# Shaping a minibinder for a pyridoxamine 5'-phosphate oxidase domain protein

The target is a protein from an Acidimicrobiales bacterium that contains a pyridoxamine 5'-phosphate oxidase N-terminal domain.

Target sequence: MTLADERYVALTTFKKDGTPKPVPVWPVDAGDGRVGFITSSHTWKVKRMLNNANVQLQPSNARGQVKDGTEPVAGTAKVVNGATFEAMNKKVKKKYGYQLKIINFMHGIPGAKTGHANDRAVIITLDNG

Our starting point is a 70-residue, three-helix minibinder: MSEEEEKALKRLVKALKKEFPKVSFEEISAAKLRMYYIIKDLPEKEAKKKKKEWVNISKNIQKILKEENQ

Structure prediction before any mutation:
Amino acid sequence: MTLADERYVALTTFKKDGTPKPVPVWPVDAGDGRVGFITSSHTWKVKRMLNNANVQLQPSNARGQVKDGTEPVAGTAKVVNGATFEAMNKKVKKKYGYQLKIINFMHGIPGAKTGHANDRAVIITLDNG
Amino acid sequence: MSEEEEKALKRLVKALKKEFPKVSFEEISAAKLRMYYIIKDLPEKEAKKKKKEWVNISKNIQKILKEENQ
């Protein structure tokens, strides 16, 4: 079972001062042993990855609480748009389709909009190469 | 929450269940958590306001769903 097969992974990015910031993400297979996910360029995780591409991934629950008996895996993140984003977006829709439809429906509730559509893919090359 | 806002939210929850008739309590809870973490990762001023609103909406959605399931 690989990180891309997990339902959730905790993605840890780092502030300029080195402070770790873990958040749960929806991982998908990005090919060649890489892991990917979709996000908005307006989030702190994207800003942190653009400043420091070093990240850690670890299997987790939906709250980002890591699974017992697992270890973090270091990797290097690349933030992309365009055709690569569209390809990753399709993989996310396939893996998380029903839950994504529920979330999109919830964005129609007054006060529930985040105001920021997903517009980036993050491709993570793992350090165990 | 006003009486008008409550009626509107109940209509939206009813529409949600009509659109997704197989949706489980766990799936809605997971969707709510994902939205919460997206909001939490936004710039601080924006996150503070939206997080409070989302938590309140989220609680009301959960309450309505529990009442309908029971």

The site on the target includes a helix bearing Ile102, Ile103 and Met106, the loop after it, and a patch around Trp44, Lys45 and Arg48. All structures and binding effects here come from computation, not measurement.

Each mutant is built on the best design so far, the template, and its mutations carry forward only if it is predicted to beat that template.

## 1. Binder Ile38 and Lys50

Carrying isoleucine 38 to glutamate and lysine 50 to tyrosine, the binder is predicted to attach more firmly. In helix 2, Ile38 rested against target Thr114, whereas Glu38 hydrogen-bonds to target Thr39 and forms a salt bridge with Lys45. In helix 3, Tyr50 gives up lysine's hydrogen bond to the target backbone but lies along Lys113, Thr114 and Gly115. Either the charge pairing or the broad ring could help, and both enter the template.

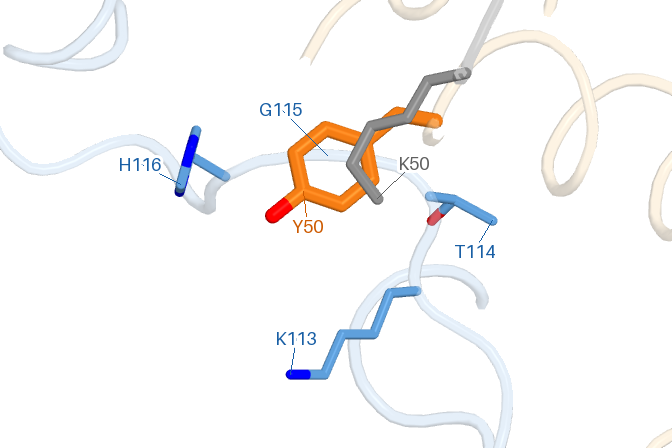
Lysine 50 to tyrosine beside target Lys113 to His116, with the old side chain gray, the new one orange and target residues blue. In every panel, a dashed line is a polar contact in that particular model; the text counts only contacts that most of the models share.

## 2. Binder Arg34 and Met35

Arginine 34 to glutamine with methionine 35 to leucine is expected to leave the binder about as able to bind. Gln34 keeps target Trp26 but loses Ile103 and arginine's hydrogen bonds, which may therefore be dispensable. Leu35, hydrophobic like methionine, still meets target Ile103, Met106 and Thr114. The template stays.

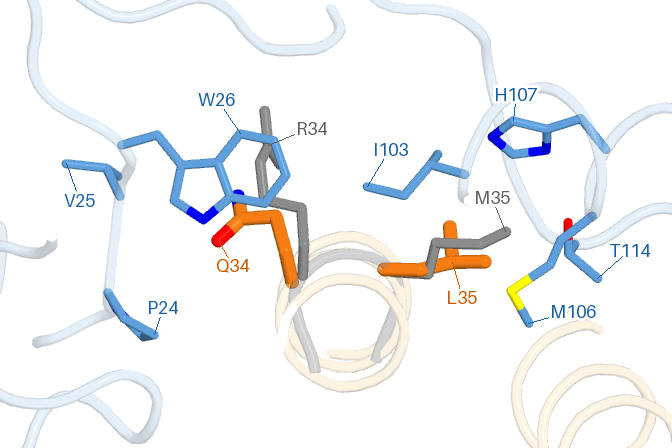
Arginine 34 to glutamine and methionine 35 to leucine near target Trp26, Ile103 and Met106.

## 3. Binder Ala8 and Ala15

Alanine 8 to methionine plus alanine 15 to leucine has little effect on predicted binding. These larger helix 1 side chains find little to hold: position 8 still has no stable partner, and Leu15 only grazes target Phe105, which alanine already reached.

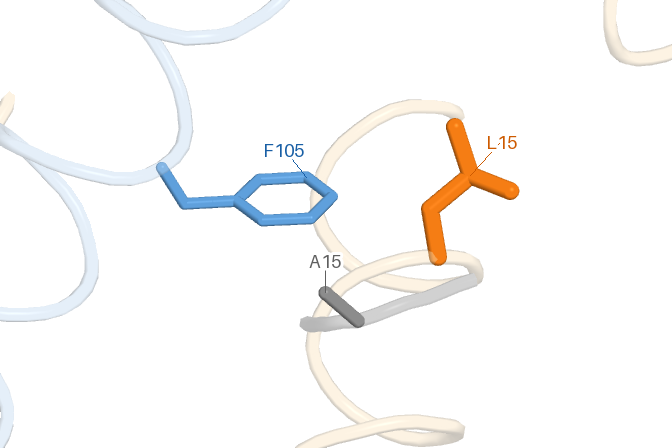
Alanine 15 to leucine beside target Phe105, with the old binder overlaid on the new pose.

## 4. Binder Met35 and Pro43

With methionine 35 to arginine and proline 43 to serine, the modelled complex weakens sharply, and no reliable arrangement emerges. Met35 sat against target Ile103 and Met106, a greasy spot for a charge, while the loop residue Pro43 touched target Trp44. Either replacement could be responsible.

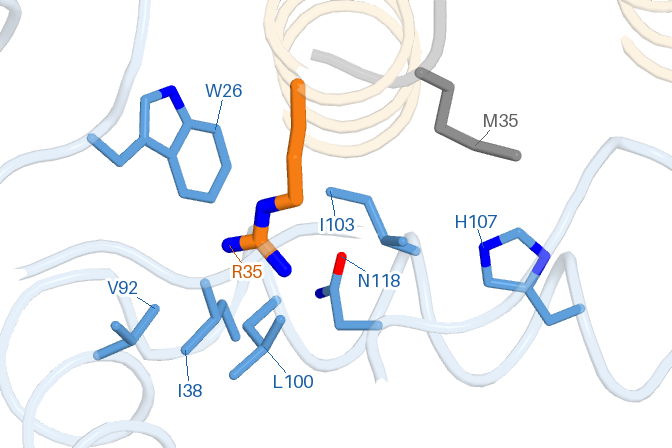
Methionine 35 to arginine, overlaid on the template's pose near target Trp26, Ile103 and His107.

## 5. Binder Tyr37 and Leu42

Were the binder to take on tyrosine 37 to glutamate and leucine 42 to valine, we would expect a loss of binding. Glu37 keeps target Pro24 but loses Arg63, despite the opposite charge. The shorter Val42 gains a backbone hydrogen bond to target Trp44 but no longer reaches His42 or His116. Binder Glu38 also loses its polar contacts, so the cost may be spread around.

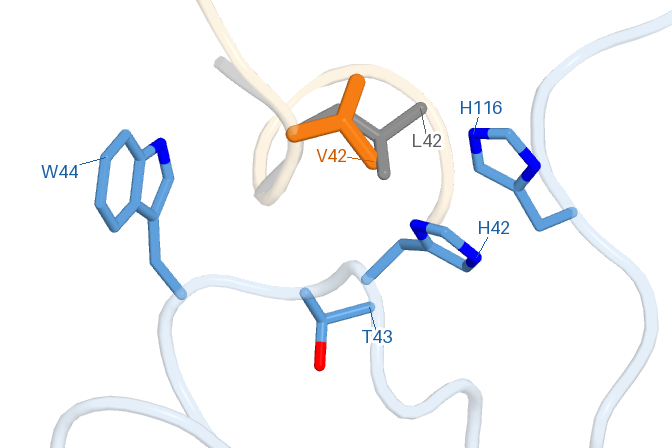
Leucine 42 to valine among target His42, Thr43, Trp44 and His116.

## 6. Binder Ala8 and Asp41

The interface with alanine 8 to lysine and aspartate 41 to asparagine is predicted to be worse than the template's. Lys8 merely brushes target Pro110. At the end of helix 2, Asn41 keeps hydrogen bonds to the target backbone but, being neutral, forfeits the salt bridges to Lys45 and Arg48. That lost charge is the likelier cause.

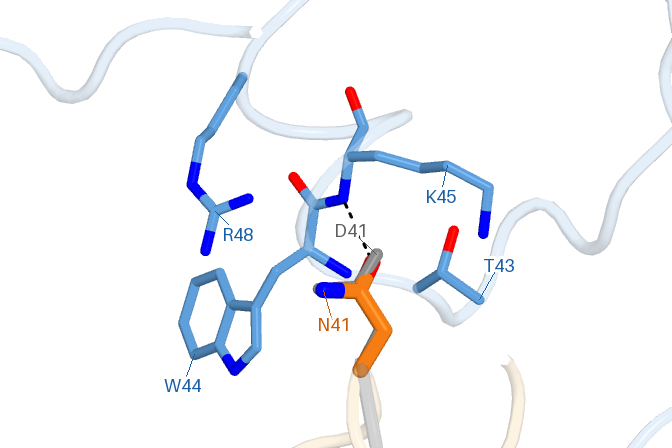
Aspartate 41 to asparagine beside target Trp44, Lys45 and Arg48.

## 7. Binder Leu33 and Lys49

Given leucine 33 to glutamine and lysine 49 to alanine, the binder is expected to hold less firmly. Position 33 touches target Arg63 before and after, and position 49 has no lasting partner either way. The contacts offer no clear explanation.

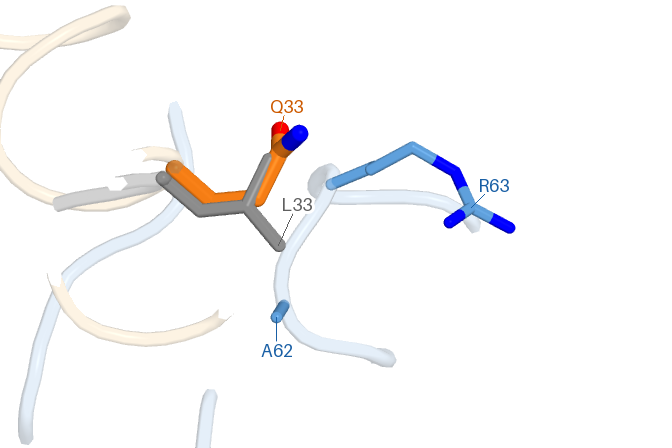
Leucine 33 to glutamine near target Ala62 and Arg63.

## 8. Binder Arg34 and Met35

Arginine 34 to glutamine with methionine 35 to tyrosine is predicted to leave the binder less able to bind. Gln34 again touches only target Trp26. Tyr35 hydrogen-bonds to target His107 but abandons Met106 and Thr114. Mutant 2 differs only in having leucine here, which suggests the ring fits poorly.

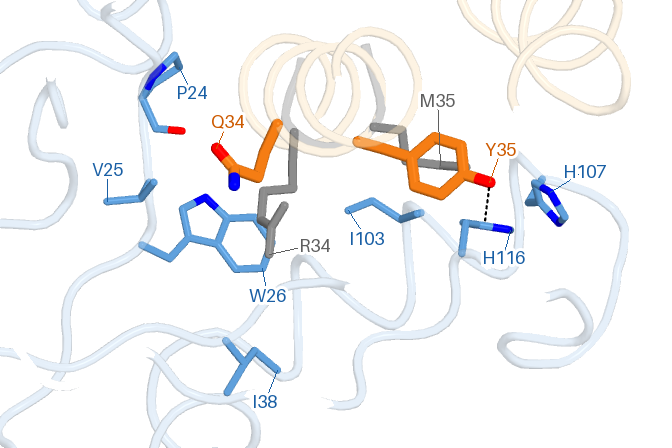
Arginine 34 to glutamine and methionine 35 to tyrosine near target Trp26, Ile103 and His107.

## 9. Binder Asp41 and Glu46

Aspartate 41 to glutamine plus glutamate 46 to serine greatly weakens predicted binding, leaving the binder's placement uncertain. Gln41 lacks the charge that paired with target Lys45 and Arg48, and serine may be too short for Glu46's hydrogen bond from helix 3 to target His116.

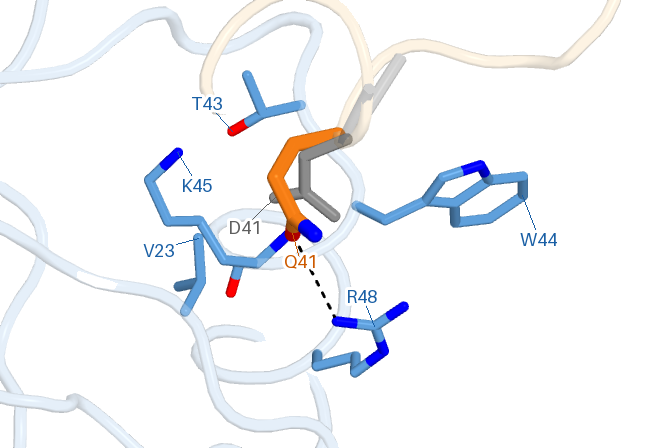
Aspartate 41 to glutamine, overlaid on the template's pose near target Trp44, Lys45 and Arg48.

## 10. Binder Leu9 and Ala31

Owing to leucine 9 to methionine and alanine 31 to asparagine, the modelled complex weakens. Position 9 stays out of steady contact. Asn31 keeps alanine's neighbours and adds a hydrogen bond to the backbone of target Gln99, but binder Met35 loses target Met106. A larger, polar group may sit badly against target Ile102 and Ile103.

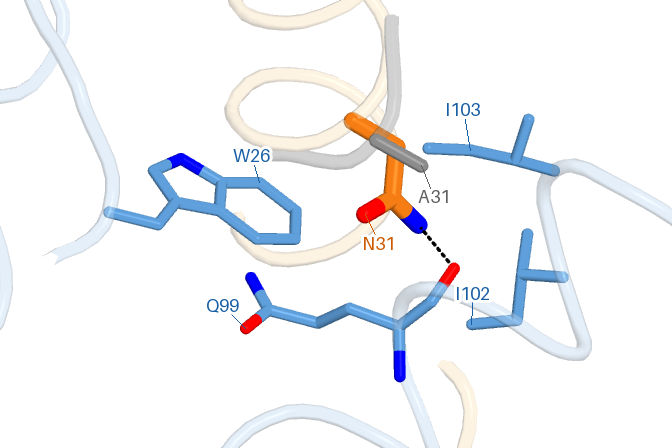
Alanine 31 to asparagine beside target Gln99, Ile102 and Ile103.

## 11. Binder Glu19 and Tyr50

Adopting glutamate 19 to glutamine and tyrosine 50 to phenylalanine should bring little change in predicted binding. Position 19 has no stable partner in either design. Phe50 covers the same target loop and adds His116, so tyrosine's hydroxyl seems unnecessary. The template stays.

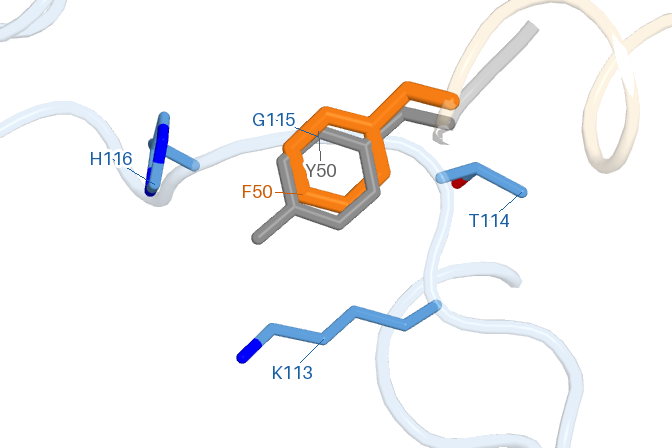
Tyrosine 50 to phenylalanine along target Lys113 to His116.

## 12. Binder Glu38 and Ile39

The interface with glutamate 38 to lysine and isoleucine 39 to tryptophan is predicted to be far worse, with no trustworthy binding geometry. Lys38 puts a positive charge where glutamate paired with target Lys45, and Trp39 adds bulk where isoleucine met target Thr114. Repulsion, crowding or both could be at work.

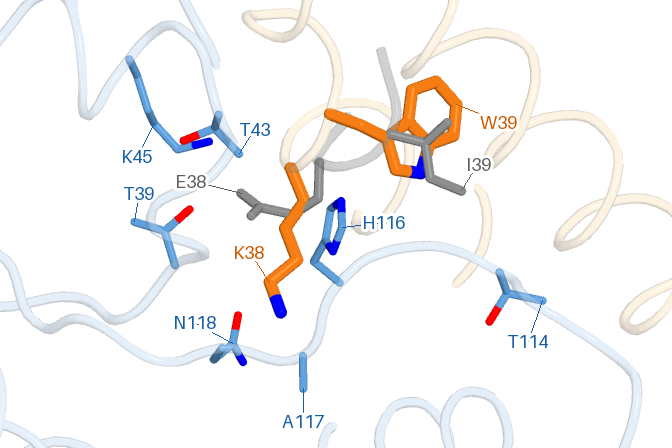
Glutamate 38 to lysine and isoleucine 39 to tryptophan, overlaid on the template's pose near target Thr39, Lys45 and Thr114.

## 13. Binder Met35 and Glu46

Carrying methionine 35 to glutamine and glutamate 46 to leucine, the binder is expected to attach far less firmly, and its position cannot be pinned down. Gln35 brings a polar amide to target Ile103 and Met106, while Leu46 cannot make glutamate's hydrogen bond to target His116. Both are plausible mismatches.

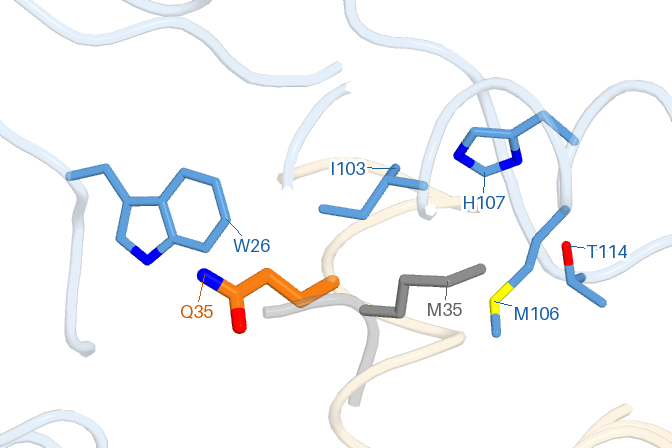
Methionine 35 to glutamine, overlaid on the template's pose near target Ile103, Met106 and Thr114.

## 14. Binder Leu33 and Asp41

Leucine 33 to valine with aspartate 41 to glutamate leaves predicted binding about as good as before. Val33 still touches target Arg63, and Glu41 preserves the salt bridges to target Lys45 and Arg48. Alongside mutants 6 and 9, this suggests charge matters more than length at 41. The template stays.

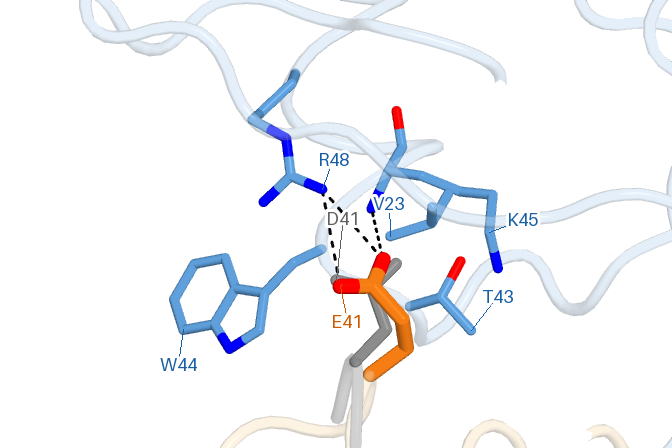
Aspartate 41 to glutamate beside target Trp44, Lys45 and Arg48.

## 15. Binder Arg34 and Met35

Arginine 34 to valine plus methionine 35 to phenylalanine weakens predicted binding. Val34 touches target Tyr8 and Trp26 without arginine's hydrogen bonds. Phe35 trades target Ile103, Met106 and Thr114 for His107 alone, echoing tyrosine's apparent misfit, though valine may contribute.

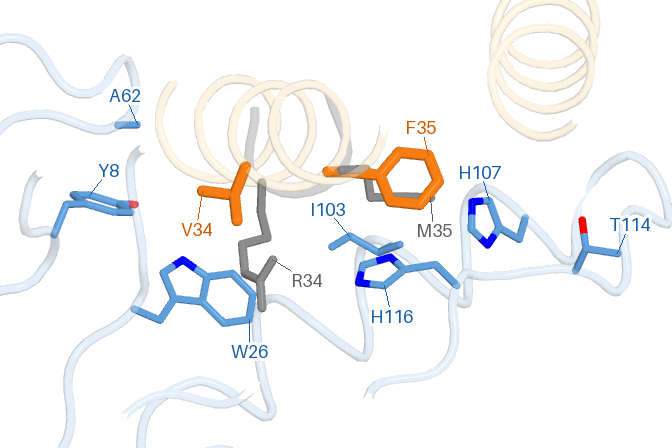
Arginine 34 to valine and methionine 35 to phenylalanine near target Tyr8, Trp26 and His107.

## 16. Binder Leu33 and Glu46

With leucine 33 to phenylalanine and glutamate 46 to alanine, the computed complex weakens. Phe33 finds nothing beyond leucine's partner, target Arg63, while Ala46 loses the hydrogen bond to target His116. Every Glu46 replacement has accompanied a predicted loss, although always with a second mutation.

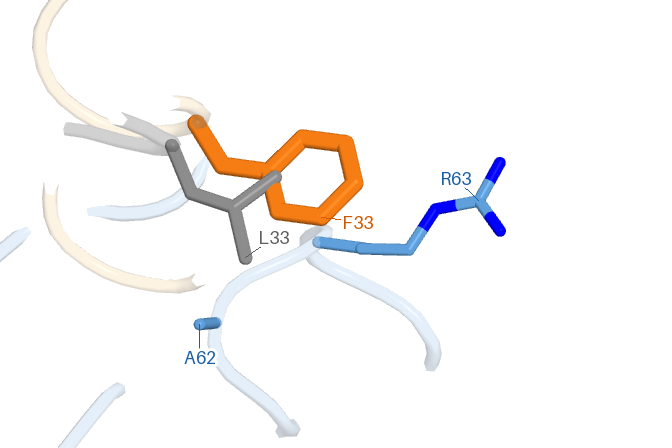
Leucine 33 to phenylalanine near target Ala62 and Arg63.

## 17. Binder Glu27 and Ala30

Taking on glutamate 27 to histidine and alanine 30 to glycine is expected to leave binding roughly unchanged. In helix 2, His27 leans on target Tyr98 as glutamate did, and position 30 had only glancing contacts to lose. The template stays.

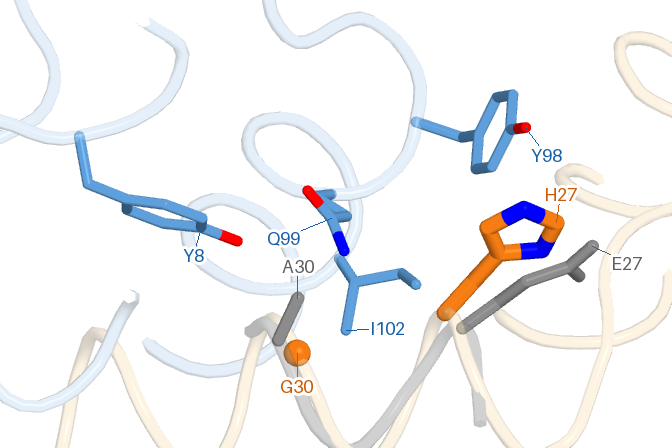
Glutamate 27 to histidine and alanine 30 to glycine near target Tyr8, Tyr98 and Gln99.

## 18. Binder Lys32 and Arg34

The interface with lysine 32 to leucine and arginine 34 to glutamine is predicted to be far better than the template's. Lys32 had no steady partner, whereas Leu32 nestles against target Ile102 and Met106. Binder Ile28 and Ile57 also gain contacts with that pair. Gln34 keeps only target Trp26 and brought no evident gain in mutants 2 and 8, so better hydrophobic packing around Leu32 is the likelier explanation, though it is never tested alone. Both mutations carry forward.

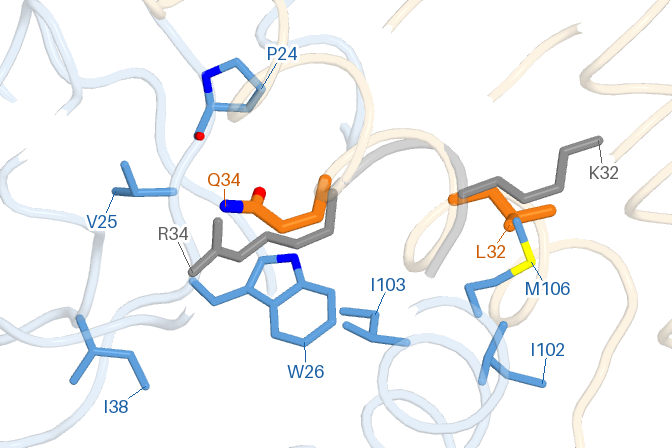
Lysine 32 to leucine and arginine 34 to glutamine near target Trp26, Ile102 and Met106.

## What this target wants

Mutant 18 is the best design overall, combining Leu32, Gln34, Glu38 and Tyr50. Its interface is modelled with confidence, and its predicted binding far exceeds the starting design's.

Final sequence: MSEEEEKALKRLVKALKKEFPKVSFEEISAALLQMYYEIKDLPEKEAKKYKKEWVNISKNIQKILKEENQ

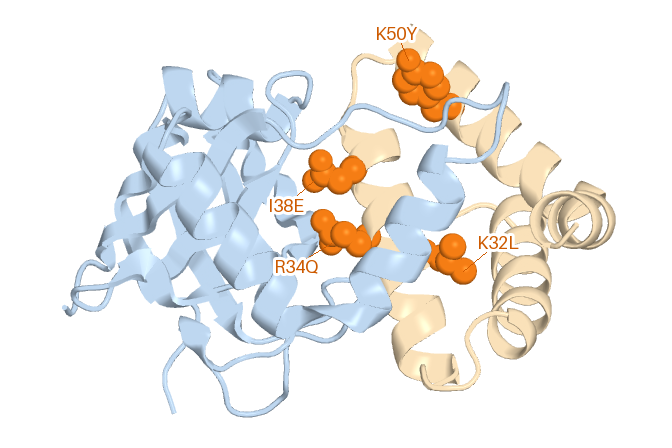
The final complex, with the target pale blue, the binder pale orange and side chains changed from the start as orange spheres.

The predictions favor a hydrophobic face on helix 2 against target Ile102, Ile103 and Met106: small alanine at 31, leucine at 32, and methionine or leucine at 35. They also favor acids at binder positions 38 and 41, facing the target's Lys45 and Arg48 patch. On helix 3, they support glutamate at 46 for target His116 and an aromatic ring at 50 along the target's loop. Binder Tyr37 and Leu42 look worth keeping, while position 34 can do without arginine.

Since the mutations come in pairs, these preferences are inferences. The predictions argue against polar, charged or aromatic residues at 35, polar bulk at 31, removing the acid at 41 or 46, and combining a positive charge at 38 with a bulky ring at 39.